Interviewer: The target is bifunctional 4-hydroxy-2-oxoglutarate aldolase/2-dehydro-3-deoxy-phosphogluconate aldolase from Actinomycetota.

Target sequence: MYSWERVARIADAKIVGILRTATAVQAVSTARALLDGGLRVVEVSLVTPDALEAIRELSTVEGDVLIGAGTVLDEASARLAIEADARFLVAPTVNEAVIACGNRYGAPVLAGAQTPTEAVRAVEAGAALVKLFPAETLGPAYLKSVRAALPQIGFVPTGGVGADNIADWFAAGAVAVGVGGSLTQGDTRARVADLYSRIPG

Starting minibinder: SSELVKEARRDLERLEKFLEEHRDTVQLPVLVYIIEQVEGFVEFLEDKLDEGTMSDEDEDTLRKLVKEYKRVLRELYEIFRRLAQ

Folding the sequences together gives this model.
Amino acid sequence: MYSWERVARIADAKIVGILRTATAVQAVSTARALLDGGLRVVEVSLVTPDALEAIRELSTVEGDVLIGAGTVLDEASARLAIEADARFLVAPTVNEAVIACGNRYGAPVLAGAQTPTEAVRAVEAGAALVKLFPAETLGPAYLKSVRAALPQIGFVPTGGVGADNIADWFAAGAVAVGVGGSLTQGDTRARVADLYSRIPG
Amino acid sequence: SSELVKEARRDLERLEKFLEEHRDTVQLPVLVYIIEQVEGFVEFLEDKLDEGTMSDEDEDTLRKLVKEYKRVLRELYEIFRRLAQ
Repeated sequence: MYSWERVARIADAKIVGILRTATAVQAVSTARALLDGGLRVVEVSLVTPDALEAIRELSTVEGDVLIGAGTVLDEASARLAIEADARFLVAPTVNEAVIACGNRYGAPVLAGAQTPTEAVRAVEAGAALVKLFPAETLGPAYLKSVRAALPQIGFVPTGGVGADNIADWFAAGAVAVGVGGSLTQGDTRARVADLYSRIPG
Repeated sequence: SSELVKEARRDLERLEKFLEEHRDTVQLPVLVYIIEQVEGFVEFLEDKLDEGTMSDEDEDTLRKLVKEYKRVLRELYEIFRRLAQ
């Protein structure tokens, strides 16, 4: 039952902050700055050195914060991330074993896809949402067209999403967006606040 | 079984709060996912009731909770029909 509530919290938060850092210490400090700035959902890429330790530490943060694992490539990595208390998983592809593992343990899975066939396969395998990547190459008009045929599938555009285009993605019907490196350049708190100010509604 | 009843009650309360806060704003794909998860949990609870392994008190409470889950599902289906039209 945790799975549906976590998906609703991702949708309410609108922004999934994506961290890939040189060290686990840097991942923790960067995530804390983002959360202090008002971000509520953070994904730590498993390519980050000692990512599982960063996830364990960040998962002790109080409040309505969700910490997930990104770049989950196989079932073993999915299980390890869940043991580290990741509350959601992000796979770069439609990986059925990762999706099944996440669902078994109440961690919703965001599956990476680009095409309608991949998106349908992800949802049929039990993915909660589809991470549309790379979003900047496809564009909001592509999302709007795919959603006209597949209104029951939720999309999270990722890749090149930032202040200049975030409103367009939500106007096209994104459930949430993934935002990476641009969040951490300069004043992190001000960047988070700016992004949220641009989301319609 | 007592633990199952407590879990089912907590999840129902969270689901009812979600409806209060989001019935007019929820997006169709999020709603579809919620419906599927709740349907699966109701089936799980009904299977547990059919096993007949819990106290009469726990069974009576869980049957009432399942009835309330089904009422919530009907509300979710109504929202789905409005969004899908």

Designer: All structures and outcomes here are computed predictions rather than measurements.

Interviewer: Is the binder's His22Ile/Gln37Leu mutant a stronger binder?

Designer: No, it's predicted to be weaker, so the starting design remains the incumbent. His22 hydrogen-bonds to target Asp12, whereas Ile22 has no steady contact. Leu37 rests against target Trp4, as Gln37 does. The lost hydrogen bond is a plausible cost, but either substitution could be responsible.

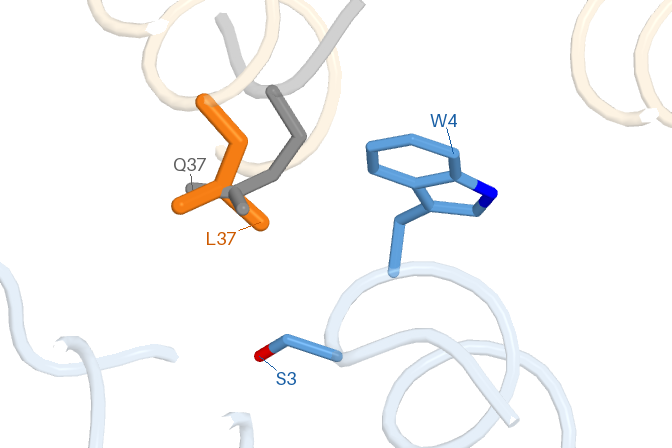
Gln37Leu beside target Ser3 and Trp4, with the old side chain gray, the new one orange and target residues blue. The close-ups each come from a single predicted structure, whose polar contacts are dashed; only those that persist from model to model count as bonds in the text.

Interviewer: What does Arg10Asp/His22Lys do to the interaction?

Designer: It tightens the predicted interaction, making this the incumbent. Lys22 replaces histidine's hydrogen bond with a salt bridge to target Asp12, while position 10 has no steady contact before or after. Pairing opposite charges probably helps, though that substitution isn't isolated.

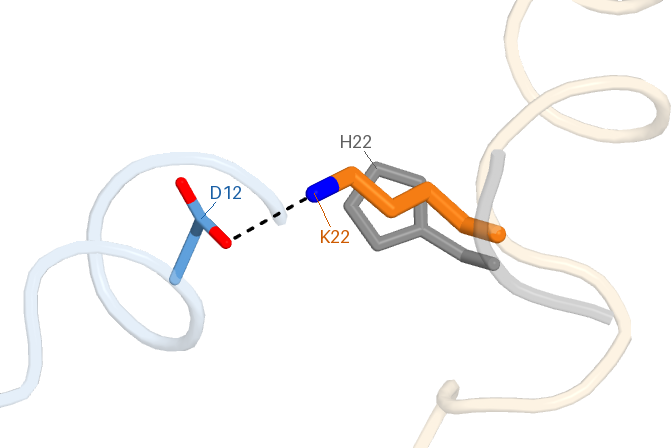
His22Lys beside target Asp12.

Interviewer: Does Arg14Lys leave the target bound more firmly?

Designer: No, about as firmly in the prediction, and the incumbent stays. Both side chains reach from the binder's first helix to touch target Trp4 and form a salt bridge with target Glu5. Lysine avoids arginine's close approach to the like-charged target Arg9, without evident benefit.

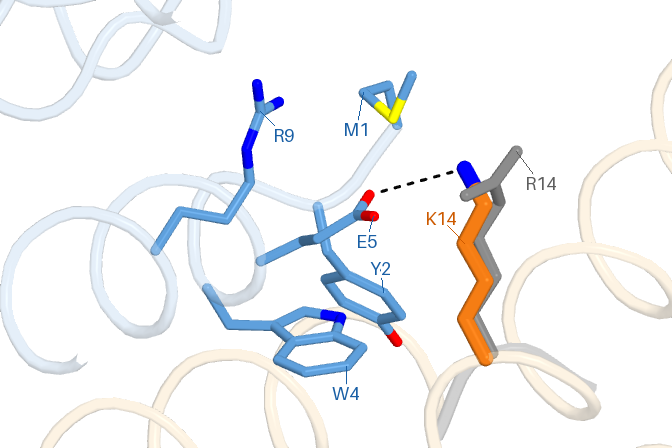
Arg14Lys with target Trp4, Glu5 and Arg9.

Interviewer: Judge Asp11Val/Thr61Ser: does binding drop?

Designer: No, predicted binding holds steady, and neither substitution is kept. Val11 still touches target Tyr2 but cannot make aspartate's hydrogen bond to target Trp4, suggesting that bond is dispensable. Position 61, in the binder's third helix, has no steady target contact either way.

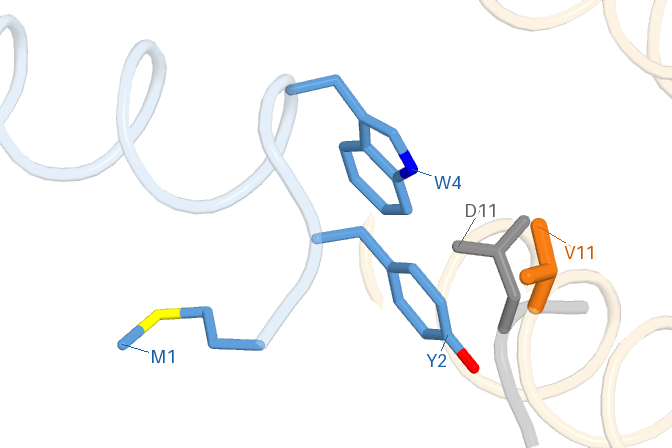
Asp11Val with target Met1, Tyr2 and Trp4.

Interviewer: Would swapping the incumbent for Glu3Ala/Asp11Val/Arg14Lys improve our hit?

Designer: No, it's predicted to be a lateral change, so there's no swap. Val11 again gives up the hydrogen bond, while Lys14 keeps the salt bridge and lies against target Tyr2, Trp4 and Glu5. Neither residue at binder position 3 steadily engages the target.

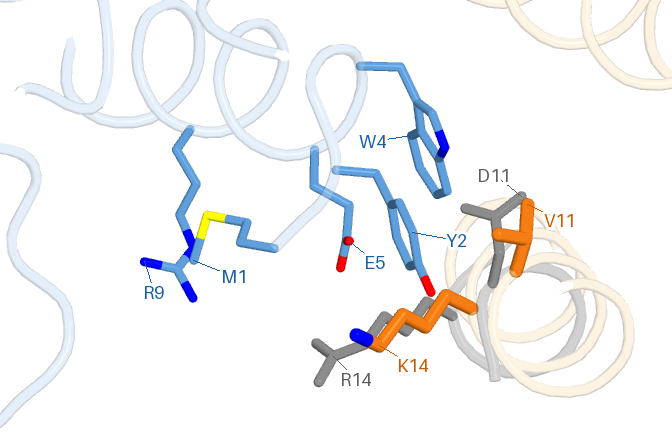
Arg14Lys and Asp11Val with target Tyr2, Trp4 and Glu5.

Interviewer: Which direction does binding move with Asp11Val/Arg14Lys/Tyr69His?

Designer: Upward in the prediction, and all three substitutions carry forward. Val11 and Lys14 make the same contacts as in the previous mutant, and binder Pro29 gains contacts with target Gln152 and Val175. Position 69, in the third helix, has no steady target contact before or after. Crediting histidine is tempting, but this mutant also lacks Glu3Ala, and the contacts don't explain the gain.

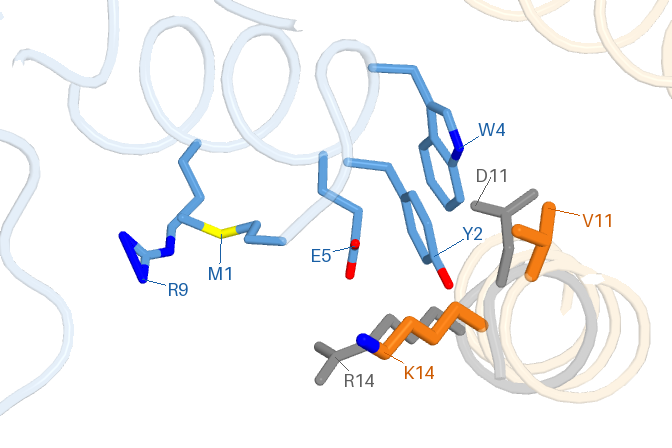
Arg14Lys and Asp11Val near target Tyr2, Trp4, Glu5 and Arg9.

Interviewer: Is Lys14Pro/Phe18Asn/Pro29Leu a stronger binder?

Designer: No, it's predicted to be far weaker and is dropped. It can't be placed reliably on the target, so its contacts are unknown. In the incumbent, Lys14 and Phe18 touch target Trp4, and Pro29 nestles against target Gln152, Ile153, Gly154 and Val175. A mid-helix proline could distort the backbone, asparagine removes an aromatic surface, and leucine may fit poorly. Any of these could contribute.

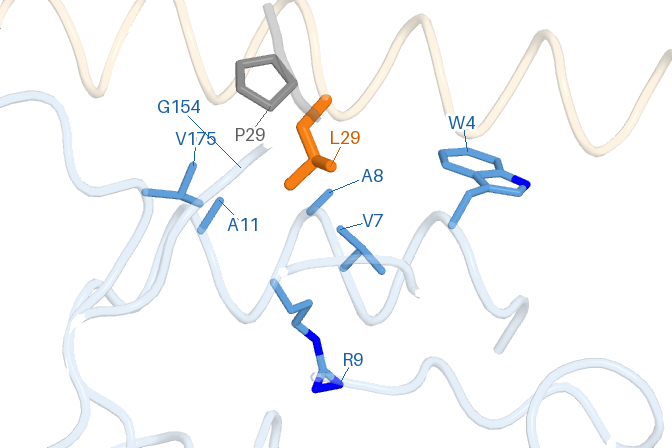
Pro29Leu, with the mutant laid onto the earlier design's pose, and target Trp4, Val7, Ala8, Gly154 and Val175.

Interviewer: Say what Val30Thr does to the interaction.

Designer: It greatly loosens the predicted interaction, so valine stays. Val30, in the binder's second helix, only grazes target Val7, Ala8, Ala11 and Val175. Threonine still brushes the last three, while binder Gln27 loses its contact with target Val175. Since the side chains are similar in size, I infer that a hydroxyl is costly against this nonpolar patch, where it may shed water without gaining a partner.

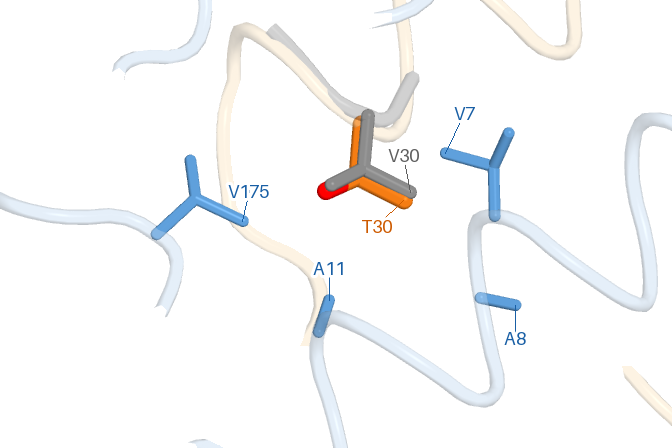
Val30Thr with target Val7, Ala8, Ala11 and Val175.

Interviewer: Does Tyr33Arg hold the target more firmly than the incumbent does?

Designer: No, less firmly by prediction, so it isn't kept. Tyr33, also in the second helix, hydrogen-bonds to target Ser3 and lies against target Trp4, Val7 and Ala128. Arginine retains only the last two contacts. Binder Gln37 picks up contacts with target Ser3 and the Trp4 backbone, but these apparently can't replace tyrosine's ring and hydroxyl.

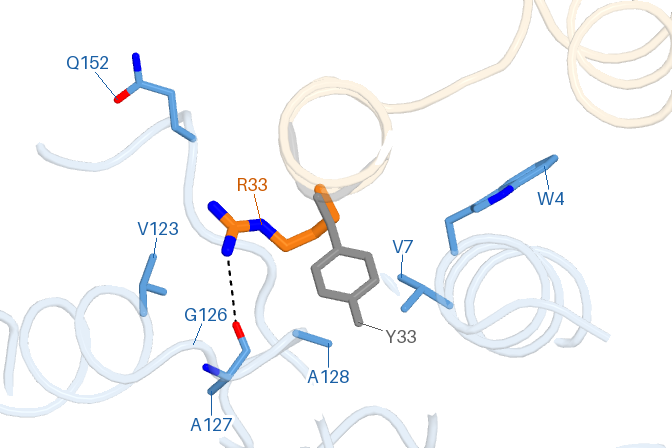
Tyr33Arg with target Trp4, Val7 and Ala128.

Interviewer: Does binding drop with Lys22Glu/Gln37His?

Designer: Yes, predicted binding drops, and the incumbent stands. The salt bridge to target Asp12 gives way to two neighboring negative charges, while His37 preserves the contact with target Trp4. Repulsion is the likelier cause, though histidine may contribute.

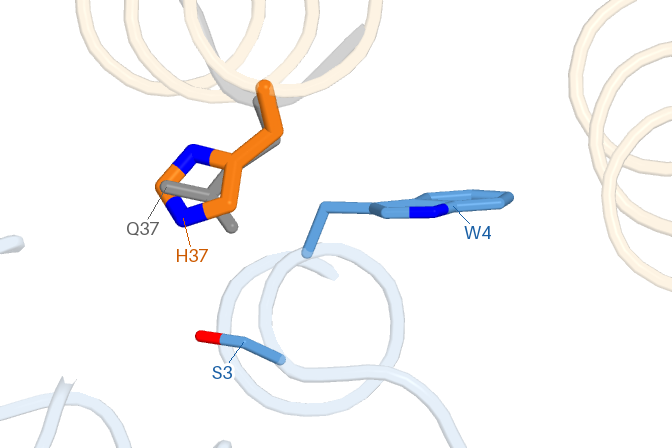
Gln37His beside target Ser3 and Trp4.

Interviewer: Would Asp10Ile/Gln27Leu/Gln37Leu improve our hit?

Designer: No, it's a large predicted setback and is discarded. In the incumbent, Asp10 now hydrogen-bonds to target Tyr2, which isoleucine can only touch. Leu27, in the binder's loop, and Leu37 keep the glutamines' contacts with target Val175 and Trp4, respectively. The greasier side chains thus find no new partners, but one lost bond doesn't clearly explain so large a fall.

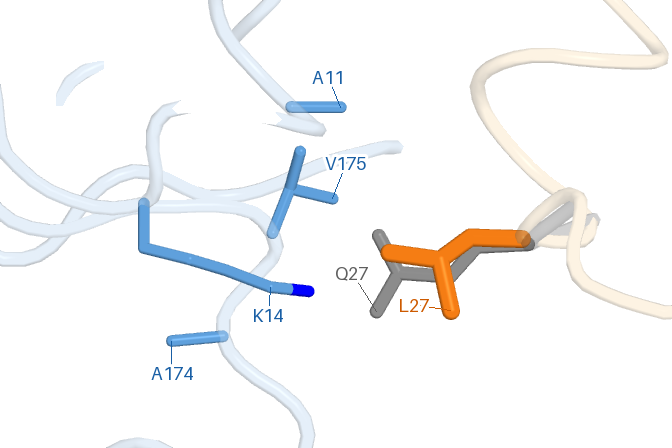
Gln27Leu with target Ala11, Lys14, Ala174 and Val175.

Interviewer: Which way does binding move with Phe18Arg?

Designer: Nowhere; the prediction stays flat, and phenylalanine remains. Arg18, in the first helix, keeps the contact with target Trp4, reaches target Ala8 and forms a salt bridge with target Asp12. Binder Lys22 already pairs with that aspartate, so perhaps a second positive charge adds little.

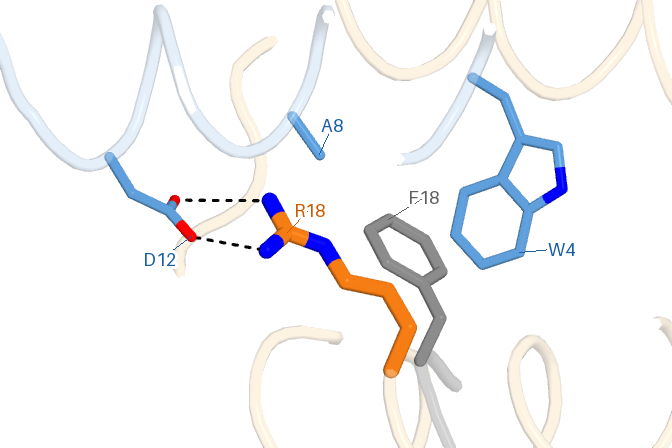
Phe18Arg with target Trp4, Ala8 and Asp12.

Interviewer: Is Val11Ser/Val30Ile a stronger binder?

Designer: No, it's expected to bind about as well, leaving the incumbent in place. Ser11 still touches target Tyr2 and adds a backbone hydrogen bond to it, although binder Asp10 loses its packing there. Ile30 meets target Ala8, Ala11 and Val175 more fully than valine does. Alongside the threonine result, this suggests that staying nonpolar matters more than exact size here.

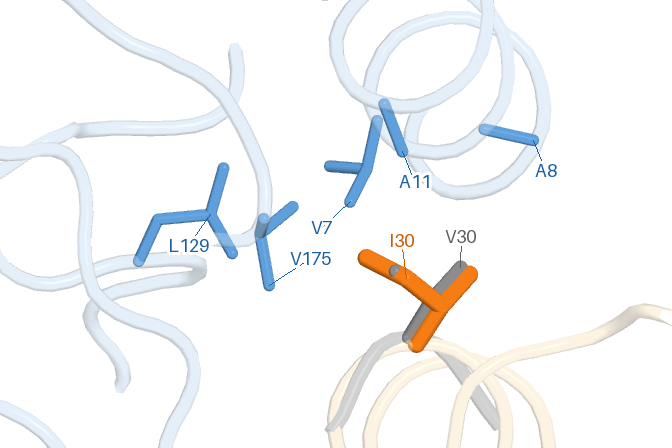
Val30Ile with target Val7, Ala8, Ala11, Leu129 and Val175.

Interviewer: What does Asp10Glu/Phe18Met/Pro29Leu do to the interaction?

Designer: It loosens the predicted interaction severely and isn't retained. No reliable bound arrangement emerges to compare with Asp10's bond to target Tyr2, Phe18's contact with target Trp4 or Pro29's packing. Both mutants containing Pro29Leu fail this way, which casts suspicion on losing proline near the second helix's start, but both also alter Phe18 and another position.

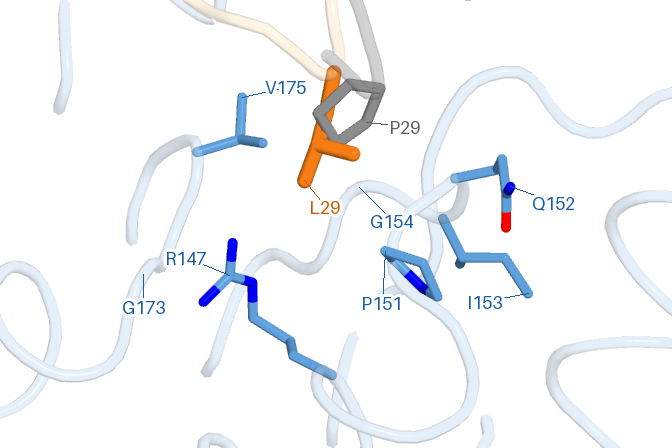
Pro29Leu with target Pro151, Gln152, Ile153, Gly154 and Val175.

Interviewer: I'm curious whether Glu43Arg leaves the target bound more firmly.

Designer: Yes, more firmly in the prediction, and it becomes the incumbent. Neither side chain at this second-helix position steadily touches the target, so direct contacts don't explain it. The charge reversal might act through longer-range electrostatics or the binder's own fold.

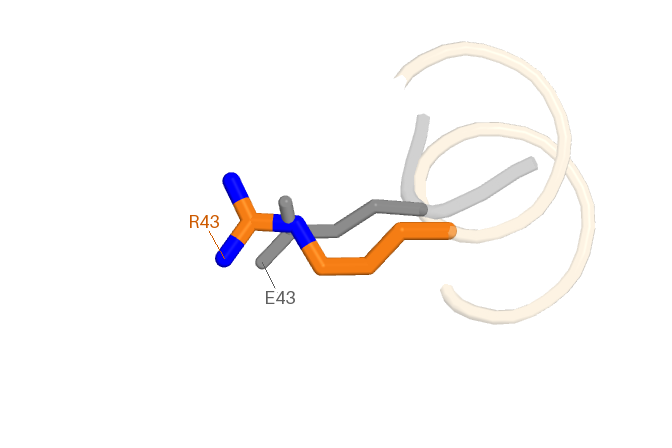
Glu43Arg, with no target residue close enough to be drawn.

Interviewer: Which design comes out best overall?

Designer: That one, predicted to bind far better than the start. It carries Arg10Asp/Asp11Val/Arg14Lys/His22Lys/Glu43Arg/Tyr69His.

Final sequence: SSELVKEARDVLEKLEKFLEEKRDTVQLPVLVYIIEQVEGFVRFLEDKLDEGTMSDEDEDTLRKLVKEHKRVLRELYEIFRRLAQ

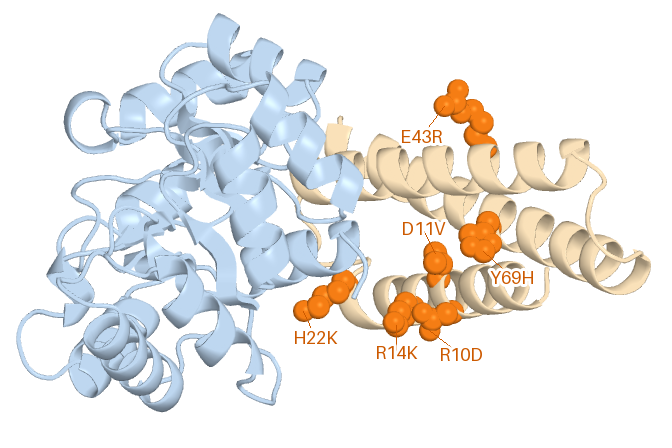
The final complex, with the target pale blue, the binder pale orange and side chains that differ from the start as orange spheres.

Interviewer: What does this target want from a binder?

Designer: The predictions favor surrounding target Trp4, here with binder Lys14, Leu15, Phe18, Tyr33, Ile34 and Gln37, while binder Asp10 and Val11 meet target Tyr2. Binder Gln27, Leu28, Pro29 and Val32 cover a second patch, target Pro151 through Gly154 plus Val175.

The clearest preferences in the binder are tyrosine over arginine at 33 and a nonpolar side chain, valine or isoleucine, at 30. Arginine at 43 helps without direct contact, and a positive charge at 22, facing target Asp12, appears favorable. There is latitude at 11, while 14 accepts lysine or arginine and 18 accepts phenylalanine or arginine.

The predictions argue against a hydroxyl at 30. Less certainly, because the substitutions come in groups, they disfavor a negative charge at 22, proline at 14, and replacing Pro29 or the glutamines at 27 and 37.